Scientist: The target is the cytochrome c oxidase copper chaperone from Sauria: MSSVAAASCDGKGAGEAAGEAKKPLKPCCACPETKKARDACIIEKGEENCGHLIEAHKECMRALGFKI

The starting design is an 80-residue minibinder: SEIIDLIEQVIDEGEEQIEEVEGFDQEPLILEAIFKLDILRELRKFYKENPSMDSKKILRIVSKFRSKIINLVKEIKANN

This is the structural model for those sequences.
């Protein structure tokens, strides 16, 4: 893995078990539940109709320490 | 398929552009670009699983996100 941009979240990127939730996840793999909801909405309705889900995912990312 | 090939080309292009700037001190903009790229990857997966879907809708998303990544990378470079 040469860079964050080249990394894919196809399989697993969340890391370890939920009992020891830790911050350092790849950005593309973090917050999988809000990510799934955001992606499904954008594909189905277009980005302009999914602002609330986009913001919910960003809030989850901020809780993990990402500066977004 | 030609649509899958196009999505893959746009993903490869976006990866190269983001790699040029991922070391810059512009984390919010870099993360925005990474999210757009990741959605393109999910779109590729979705279309492979549902190839009878309206291709015009797929292509609109691809074109829009390609442009957004280009503009984000330009903004990252301009702010640095």
């Amino acid at each position: 893995m040469s860079s964050v941009a080249a990394a894919s979240c196809d399989g697993k990127g969340a890391g370890e078990a939920a009992g020891e939730a830790k911050k350092p996840l790849k950005p593309c793999c973090a917050c999988p539940e809000t990510k799934k909801a955001r992606d499904a909405c954008i594909i189905e309705k277009g980005e302009e109709n999914c602002g609330h889900l986009i913001e919910a995912h960003k809030e989850c990312m901020r809780a993990l320490g990402f500066k977004i | 398929s030609e649509i899958i090939d196009l999505i893959e080309q746009v993903i490869d292009e976006g990866e190269e552009q983001i790699e040029e700037v991922e070391g810059f001190d512009q984390e919010p903009l870099i993360l925005e670009a990474i999210f757009k790229l990741d959605i393109l990857r999910e779109l590729r997966k979705f279309y492979k699983e549902n190839p009878s879907m309206d291709s015009k809708k797929i292509l609109r998303i691809v074109s829009k996100f390609r442009s957004k990544i280009i503009n984000l990378v330009k903004e990252i470079k301009a702010n640095n």

Where do they meet?

Colleague: Binder helix 2 lies across the target's helices, meeting nonpolar P27, I42, I43 and M61 and charged K35, R38 and D39. Helix 3 reaches target E44 and E47, while helix 1 and the following loop meet the target's N-terminal tail. Every structure and binding effect here is computed rather than measured.

Scientist: In binder helix 2, D38 touches target C28 and forms a salt bridge with K35, close to D39. What does D38S do?

Colleague: It is predicted to bind better and becomes the current lead. Serine only grazes the target, while binder E15 gains contact with target A6, and binder I34 with C28. Removing repulsion from target D39 probably outweighs losing the salt bridge.

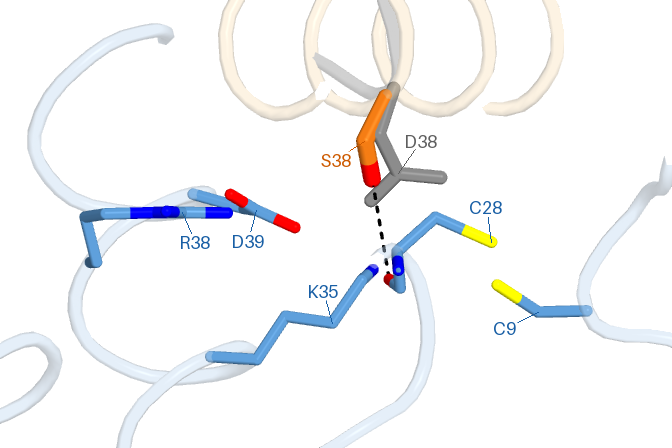
D38S near target C28, K35 and D39, with the old side chain gray, the new one orange and target residues blue. Here and below, any dashes link polar atoms that lie close in one sampled model; the description keeps to bonds found in a majority of the models.

Scientist: F65, in helix 3, rests against target E47. How does F65H fare?

Colleague: It comes out behind the current lead in the prediction. Histidine hardly reaches target I42 or E47, suggesting that the larger, nonpolar ring fills this space better.

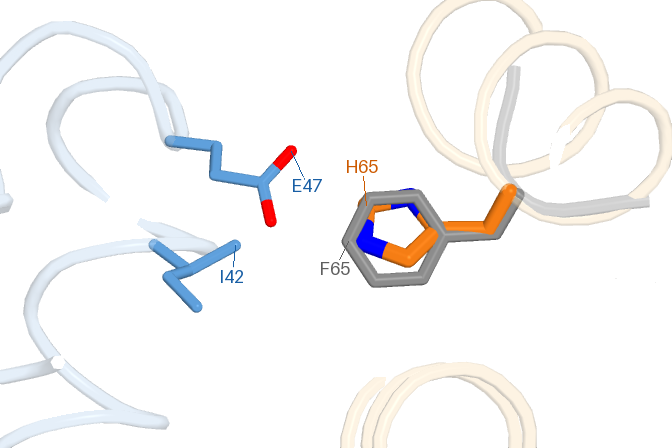
F65H beside target I42 and E47.

Scientist: In helix 2, L31 contacts target P27, F66 and I68, F35 contacts H57, M61 and I68, and E42 pairs with K35. What about L31S, F35V and E42R?

Colleague: That design is expected to be a far weaker binder. The model cannot place it reliably. Shrinking two hydrophobic side chains and reversing a charge could each contribute.

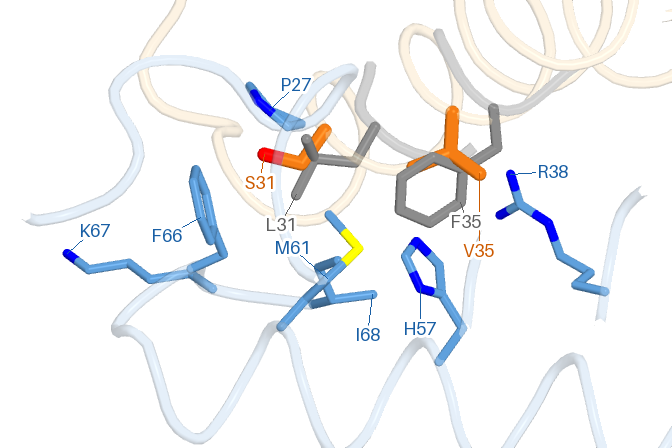
L31S and F35V with target P27, H57, M61, F66 and I68.

Scientist: Next are E22R, F46V and K57R. Loop residue E22 skims the target's tail, F46 touches target I43, and K57 hydrogen-bonds to the backbone of I43 and E44.

Colleague: The prediction is essentially unchanged, so the current lead stays. R57 keeps those bonds, V46 scarcely meets target I43, and R22 has no lasting contact. Arginine apparently can do lysine's job here.

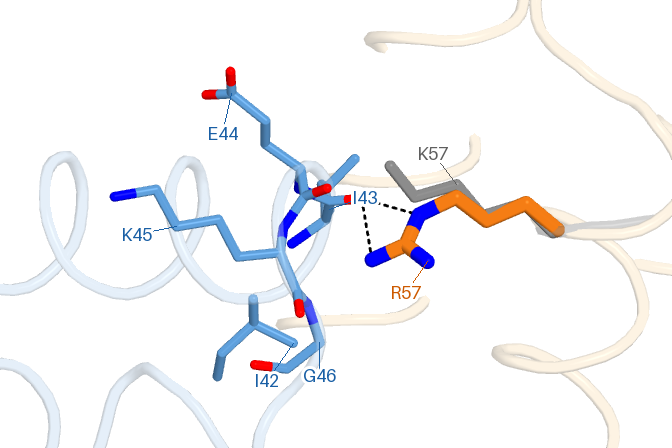
K57R beside target I43 and E44.

Scientist: And F46M alone, replacing that helix 2 ring against target I43?

Colleague: It comes out level in the prediction and is not kept. Methionine still touches target I43, so an aromatic ring seems unnecessary.

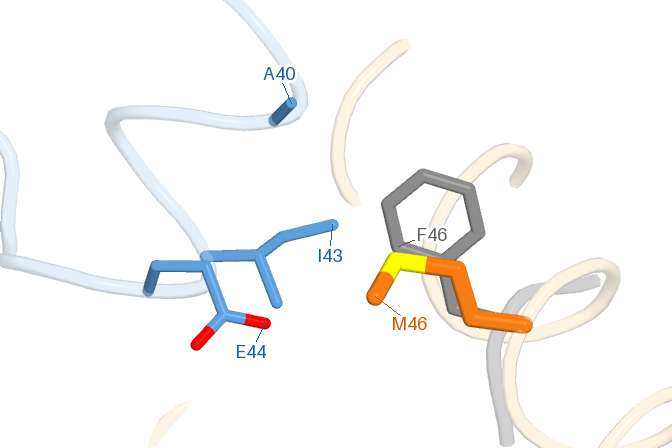
F46M near target I43 and E44.

Scientist: I39, midway along helix 2, sits against target R38 and I42. What happens with I39V?

Colleague: It is expected to hurt. Valine retains target I42 but loses R38, and binder E42 loses its salt bridge to K35. Isoleucine's extra carbon may help seat the helix.

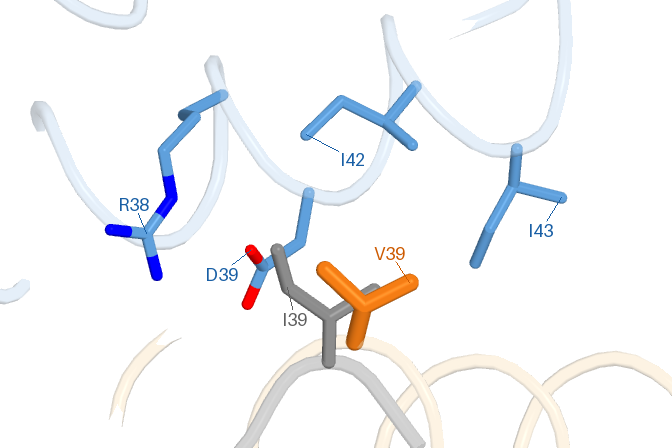
I39V among target R38, D39 and I42.

Scientist: What about E15A, F35L and I61V? E15 touches target A6, F35 covers H57, M61 and I68, and helix 3's I61 brushes I42 and I43.

Colleague: Together they are predicted to bind worse. L35 keeps the same partners, but A15 and V61 make no steady contact. Backbone hydrogen bonds from binder E27 to target K67 and binder K57 to target I43 disappear. Those losses may matter, though no single mutation can be blamed.

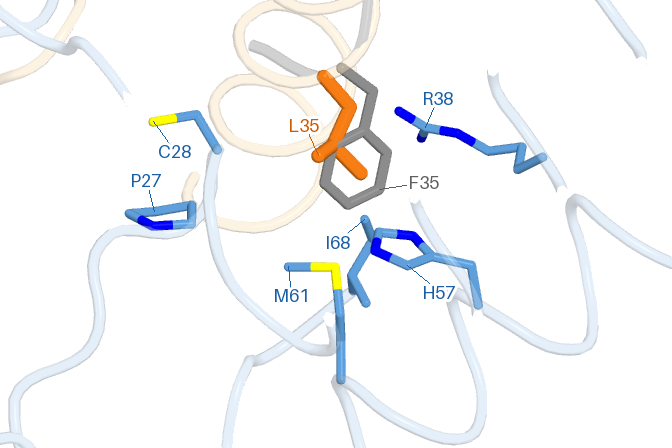
F35L with target H57, M61 and I68.

Scientist: P28, near the start of helix 2, only skims target K67 and I68. What does P28L do?

Colleague: It falls far behind in the prediction. Leucine gains contact with target I68, but binder E32 loses it, and binder E27 loses its bond to K67. Proline fits well in a helix's first turn and may hold these neighbors in position.

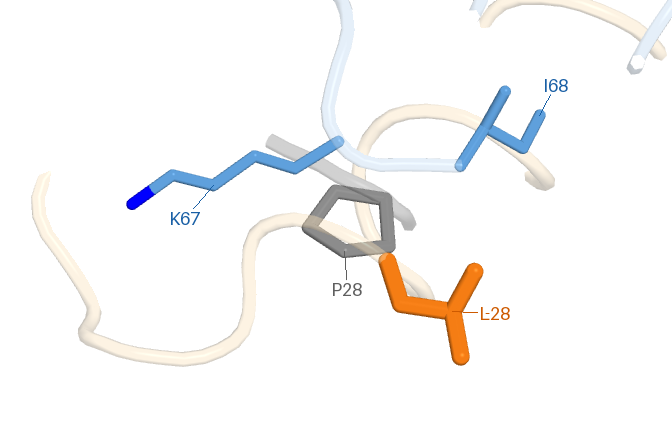
P28L beside target K67 and I68.

Scientist: Along the target's tail, binder E15 touches A6, E19 hydrogen-bonds to S3, and R41 bonds to the backbone of A5 and A7. How about E15D, E19P and R41A?

Colleague: Predicted binding is much worse, with no reliable placement on the target. Proline could disrupt helix 1, and alanine cannot make arginine's side-chain bonds, but their effects are inseparable here.

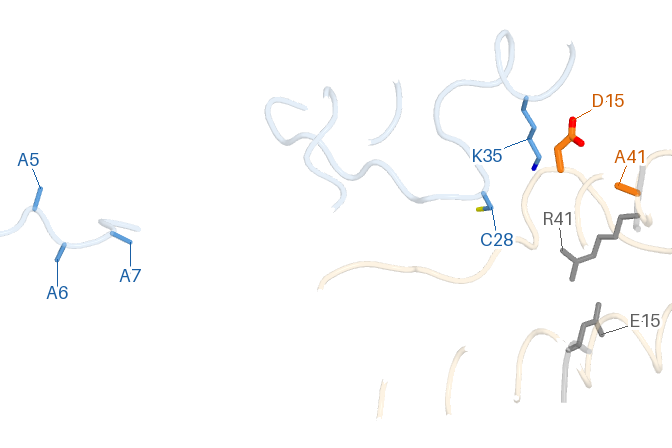
E15D and R41A near target A5, A6 and A7.

Scientist: E27 opens helix 2, lying against target K67 and hydrogen-bonding to its backbone. And E27D?

Colleague: The result is expected to be a weaker binder. Aspartate keeps the charge but makes no stable contact, probably because it is one carbon too short.

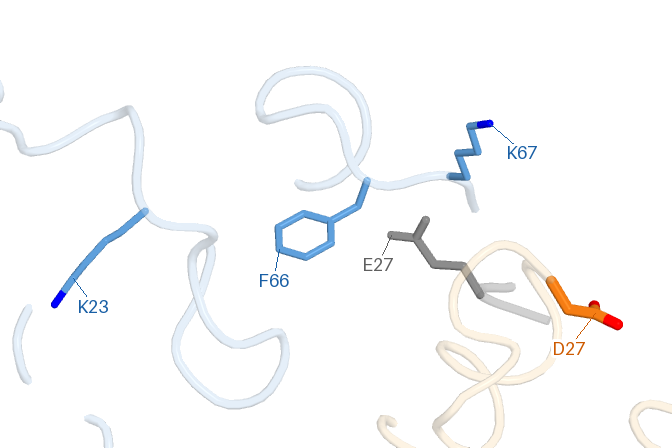
E27D near target F66 and K67.

Scientist: What of E15L, P28Q and I61V? E15 meets target A6, while P28 lightly touches K67 and I68, and I61 brushes I42 and I43.

Colleague: They are expected to hurt considerably. Q28 remains marginal, L15 and V61 find no steady partner, and binder K57 loses some of its hold on target I43 and E44. Losing the proline may again contribute, though this design doesn't isolate it.

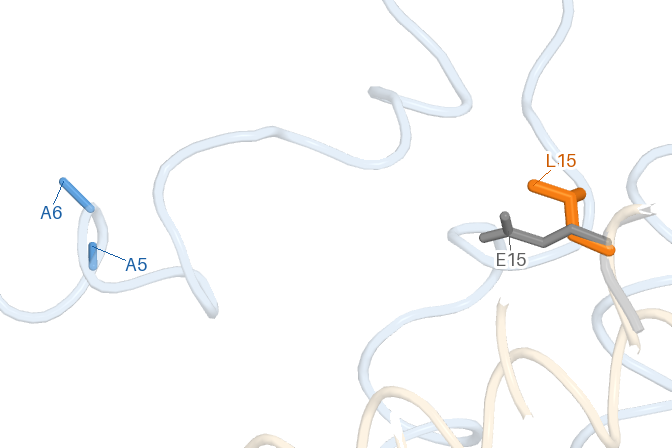
E15L near target A5 and A6.

Scientist: Helix 2's E42 pairs with target K35 while lying against D39. What does E42D change?

Colleague: It comes out behind in the prediction. Aspartate keeps both the salt bridge and the like-charge neighbor. Binder E15 loses target A6, but the contacts offer no clear explanation.

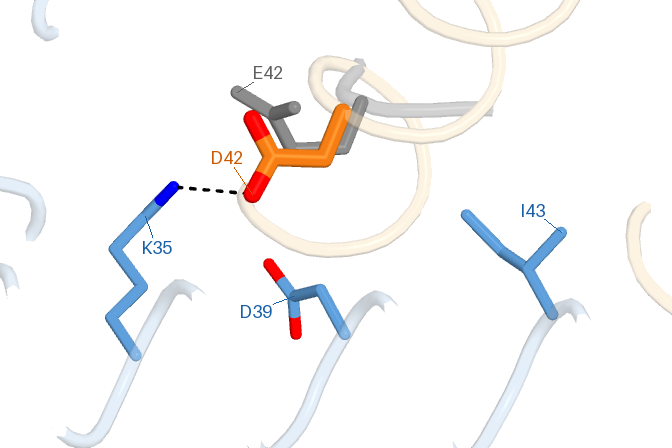
E42D with target K35 and D39.

Scientist: Consider I18M, E22L and I34V. Helix 1's I18 touches target A5, E22 grazes the tail, and helix 2's I34 meets C28.

Colleague: Predicted binding is about the same, and the current lead stands. M18 and L22 both contact target V4, and V34 keeps C28. Extra hydrophobic contact with this probably flexible tail seems to offer little.

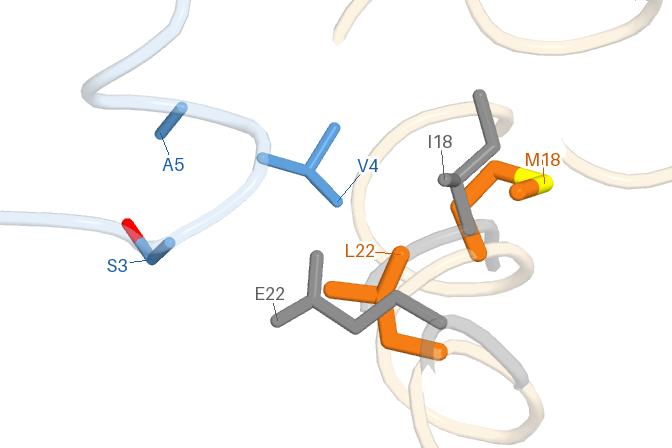
I18M and E22L beside target S3, V4 and A5.

Scientist: How about E27H, K36Y and I61L? E27 bonds to target K67, helix 2's K36 pairs with E47, and I61 just reaches I42 and I43.

Colleague: This design is predicted to bind far worse, and it shifts on the target. Y36 hydrogen-bonds to target E47, but H27 and L61 make only glancing contact, and binder E32 loses K58 and I68. A weakened hold on the target's C-terminal end is a plausible cause.

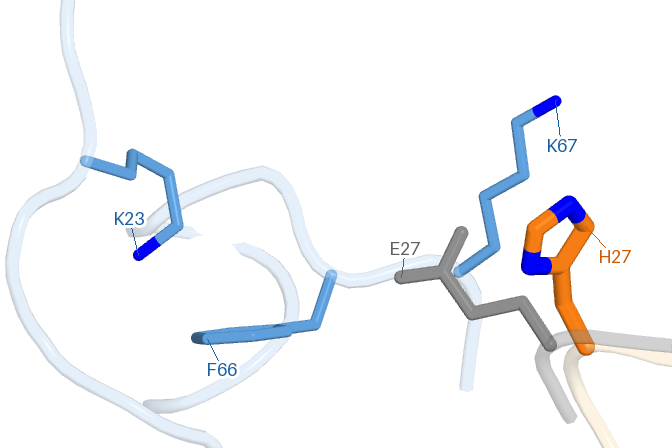
E27H near target F66 and K67.

Scientist: And E27Q, L31M and L43M? E27 holds target K67, L31 nestles among P27, F66 and I68, and L43 meets I43.

Colleague: The combination lands far behind in the prediction. M43 keeps its partner, but Q27 loses the backbone bond and M31 loses target F66. Branched leucine may fit that patch better, although the mutations aren't separated.

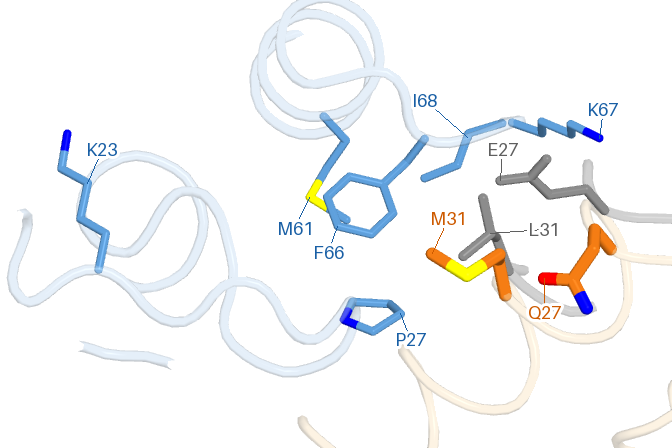
E27Q and L31M with target P27, F66, K67 and I68.

Scientist: Returning to F65, against target E47, what does F65T do?

Colleague: It is expected to hurt. Threonine makes no lasting contact, and binder F35 moves from target H57 and M61 toward R38 and I42. As with histidine, a smaller, more polar side chain seems to give less support.

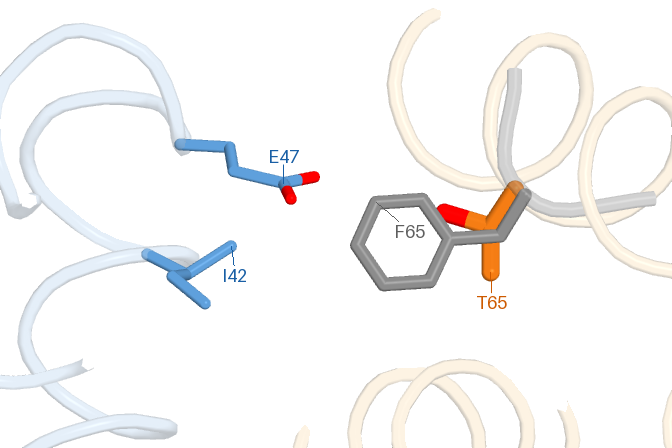
F65T beside target I42 and E47.

Scientist: Take E27Q, E32H and I39V, all in helix 2. E27 bonds to target K67, E32 pairs with K58 and touches I68, and I39 meets R38 and I42.

Colleague: A weaker binder is expected. Q27 keeps the backbone bond this time, so that bond apparently needs no charge. H32 retains target I68 without the salt bridge, and V39 again loses R38. I39V is predicted to hurt alone and might account for the decline.

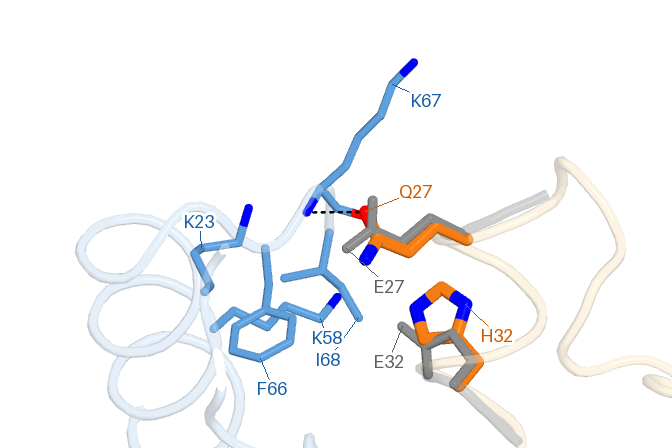
E27Q and E32H with target K58, K67 and I68.

Scientist: What about F35L, K36D and K68R? F35 covers target H57, M61 and I68, while K36 and helix 3's K68 both pair with target E47.

Colleague: The design comes out ahead in the prediction and becomes the current lead. L35 keeps only target M61, D36 has no steady contact, and R68 retains the E47 salt bridge. Binder S38 now hydrogen-bonds to target K35, in place of E42's salt bridge, and binder L31 adds K67. The helix may settle more favorably, but no mutation earns individual credit, and F35L also appears in a design predicted to bind worse.

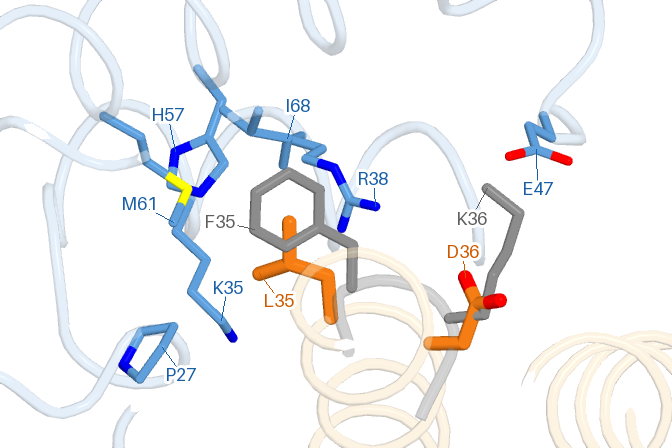
F35L and K36D with target E47, H57, M61 and I68.

Scientist: Which design is best overall?

Colleague: The one carrying F35L, K36D, D38S and K68R, which has a confidently modeled interface and is predicted to bind far better than the start: SEIIDLIEQVIDEGEEQIEEVEGFDQEPLILEAILDLSILRELRKFYKENPSMDSKKILRIVSKFRSRIINLVKEIKANN

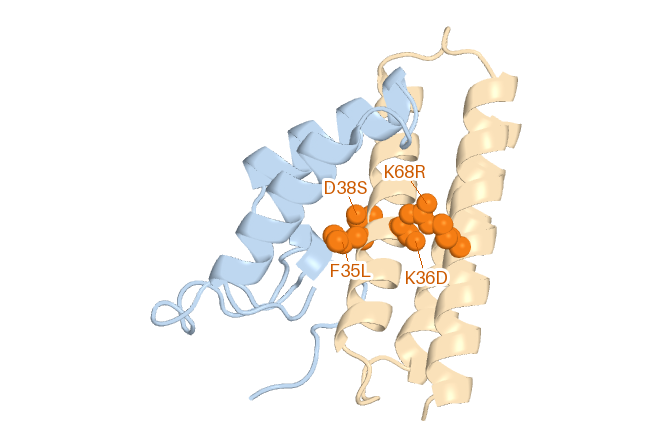
The final complex, with the target pale blue, the binder pale orange and side chains that differ from the start as orange spheres.

Scientist: What does this target want from a binder?

Colleague: The predictions favor a hydrophobic face on helix 2: L31 against target P27, F66 and I68, leucine or phenylalanine at 35 against M61, and I39 against I42. Binder F65 adds nonpolar bulk from helix 3, while position 46 is more forgiving.

Around that face, they favor long polar side chains: binder E27 reaching the backbone of target K67, E32 pairing with K58, and R41 reaching the tail. Lysine or arginine suits binder 57, by the backbone of target I43 and E44, and binder 68, by E47. Small, neutral serine suits binder 38, near target K35 and D39.

They argue against aspartate at binder 27, 38 or 42, shrinking I39 or F65, and replacing P28, even though that proline hardly touches the target.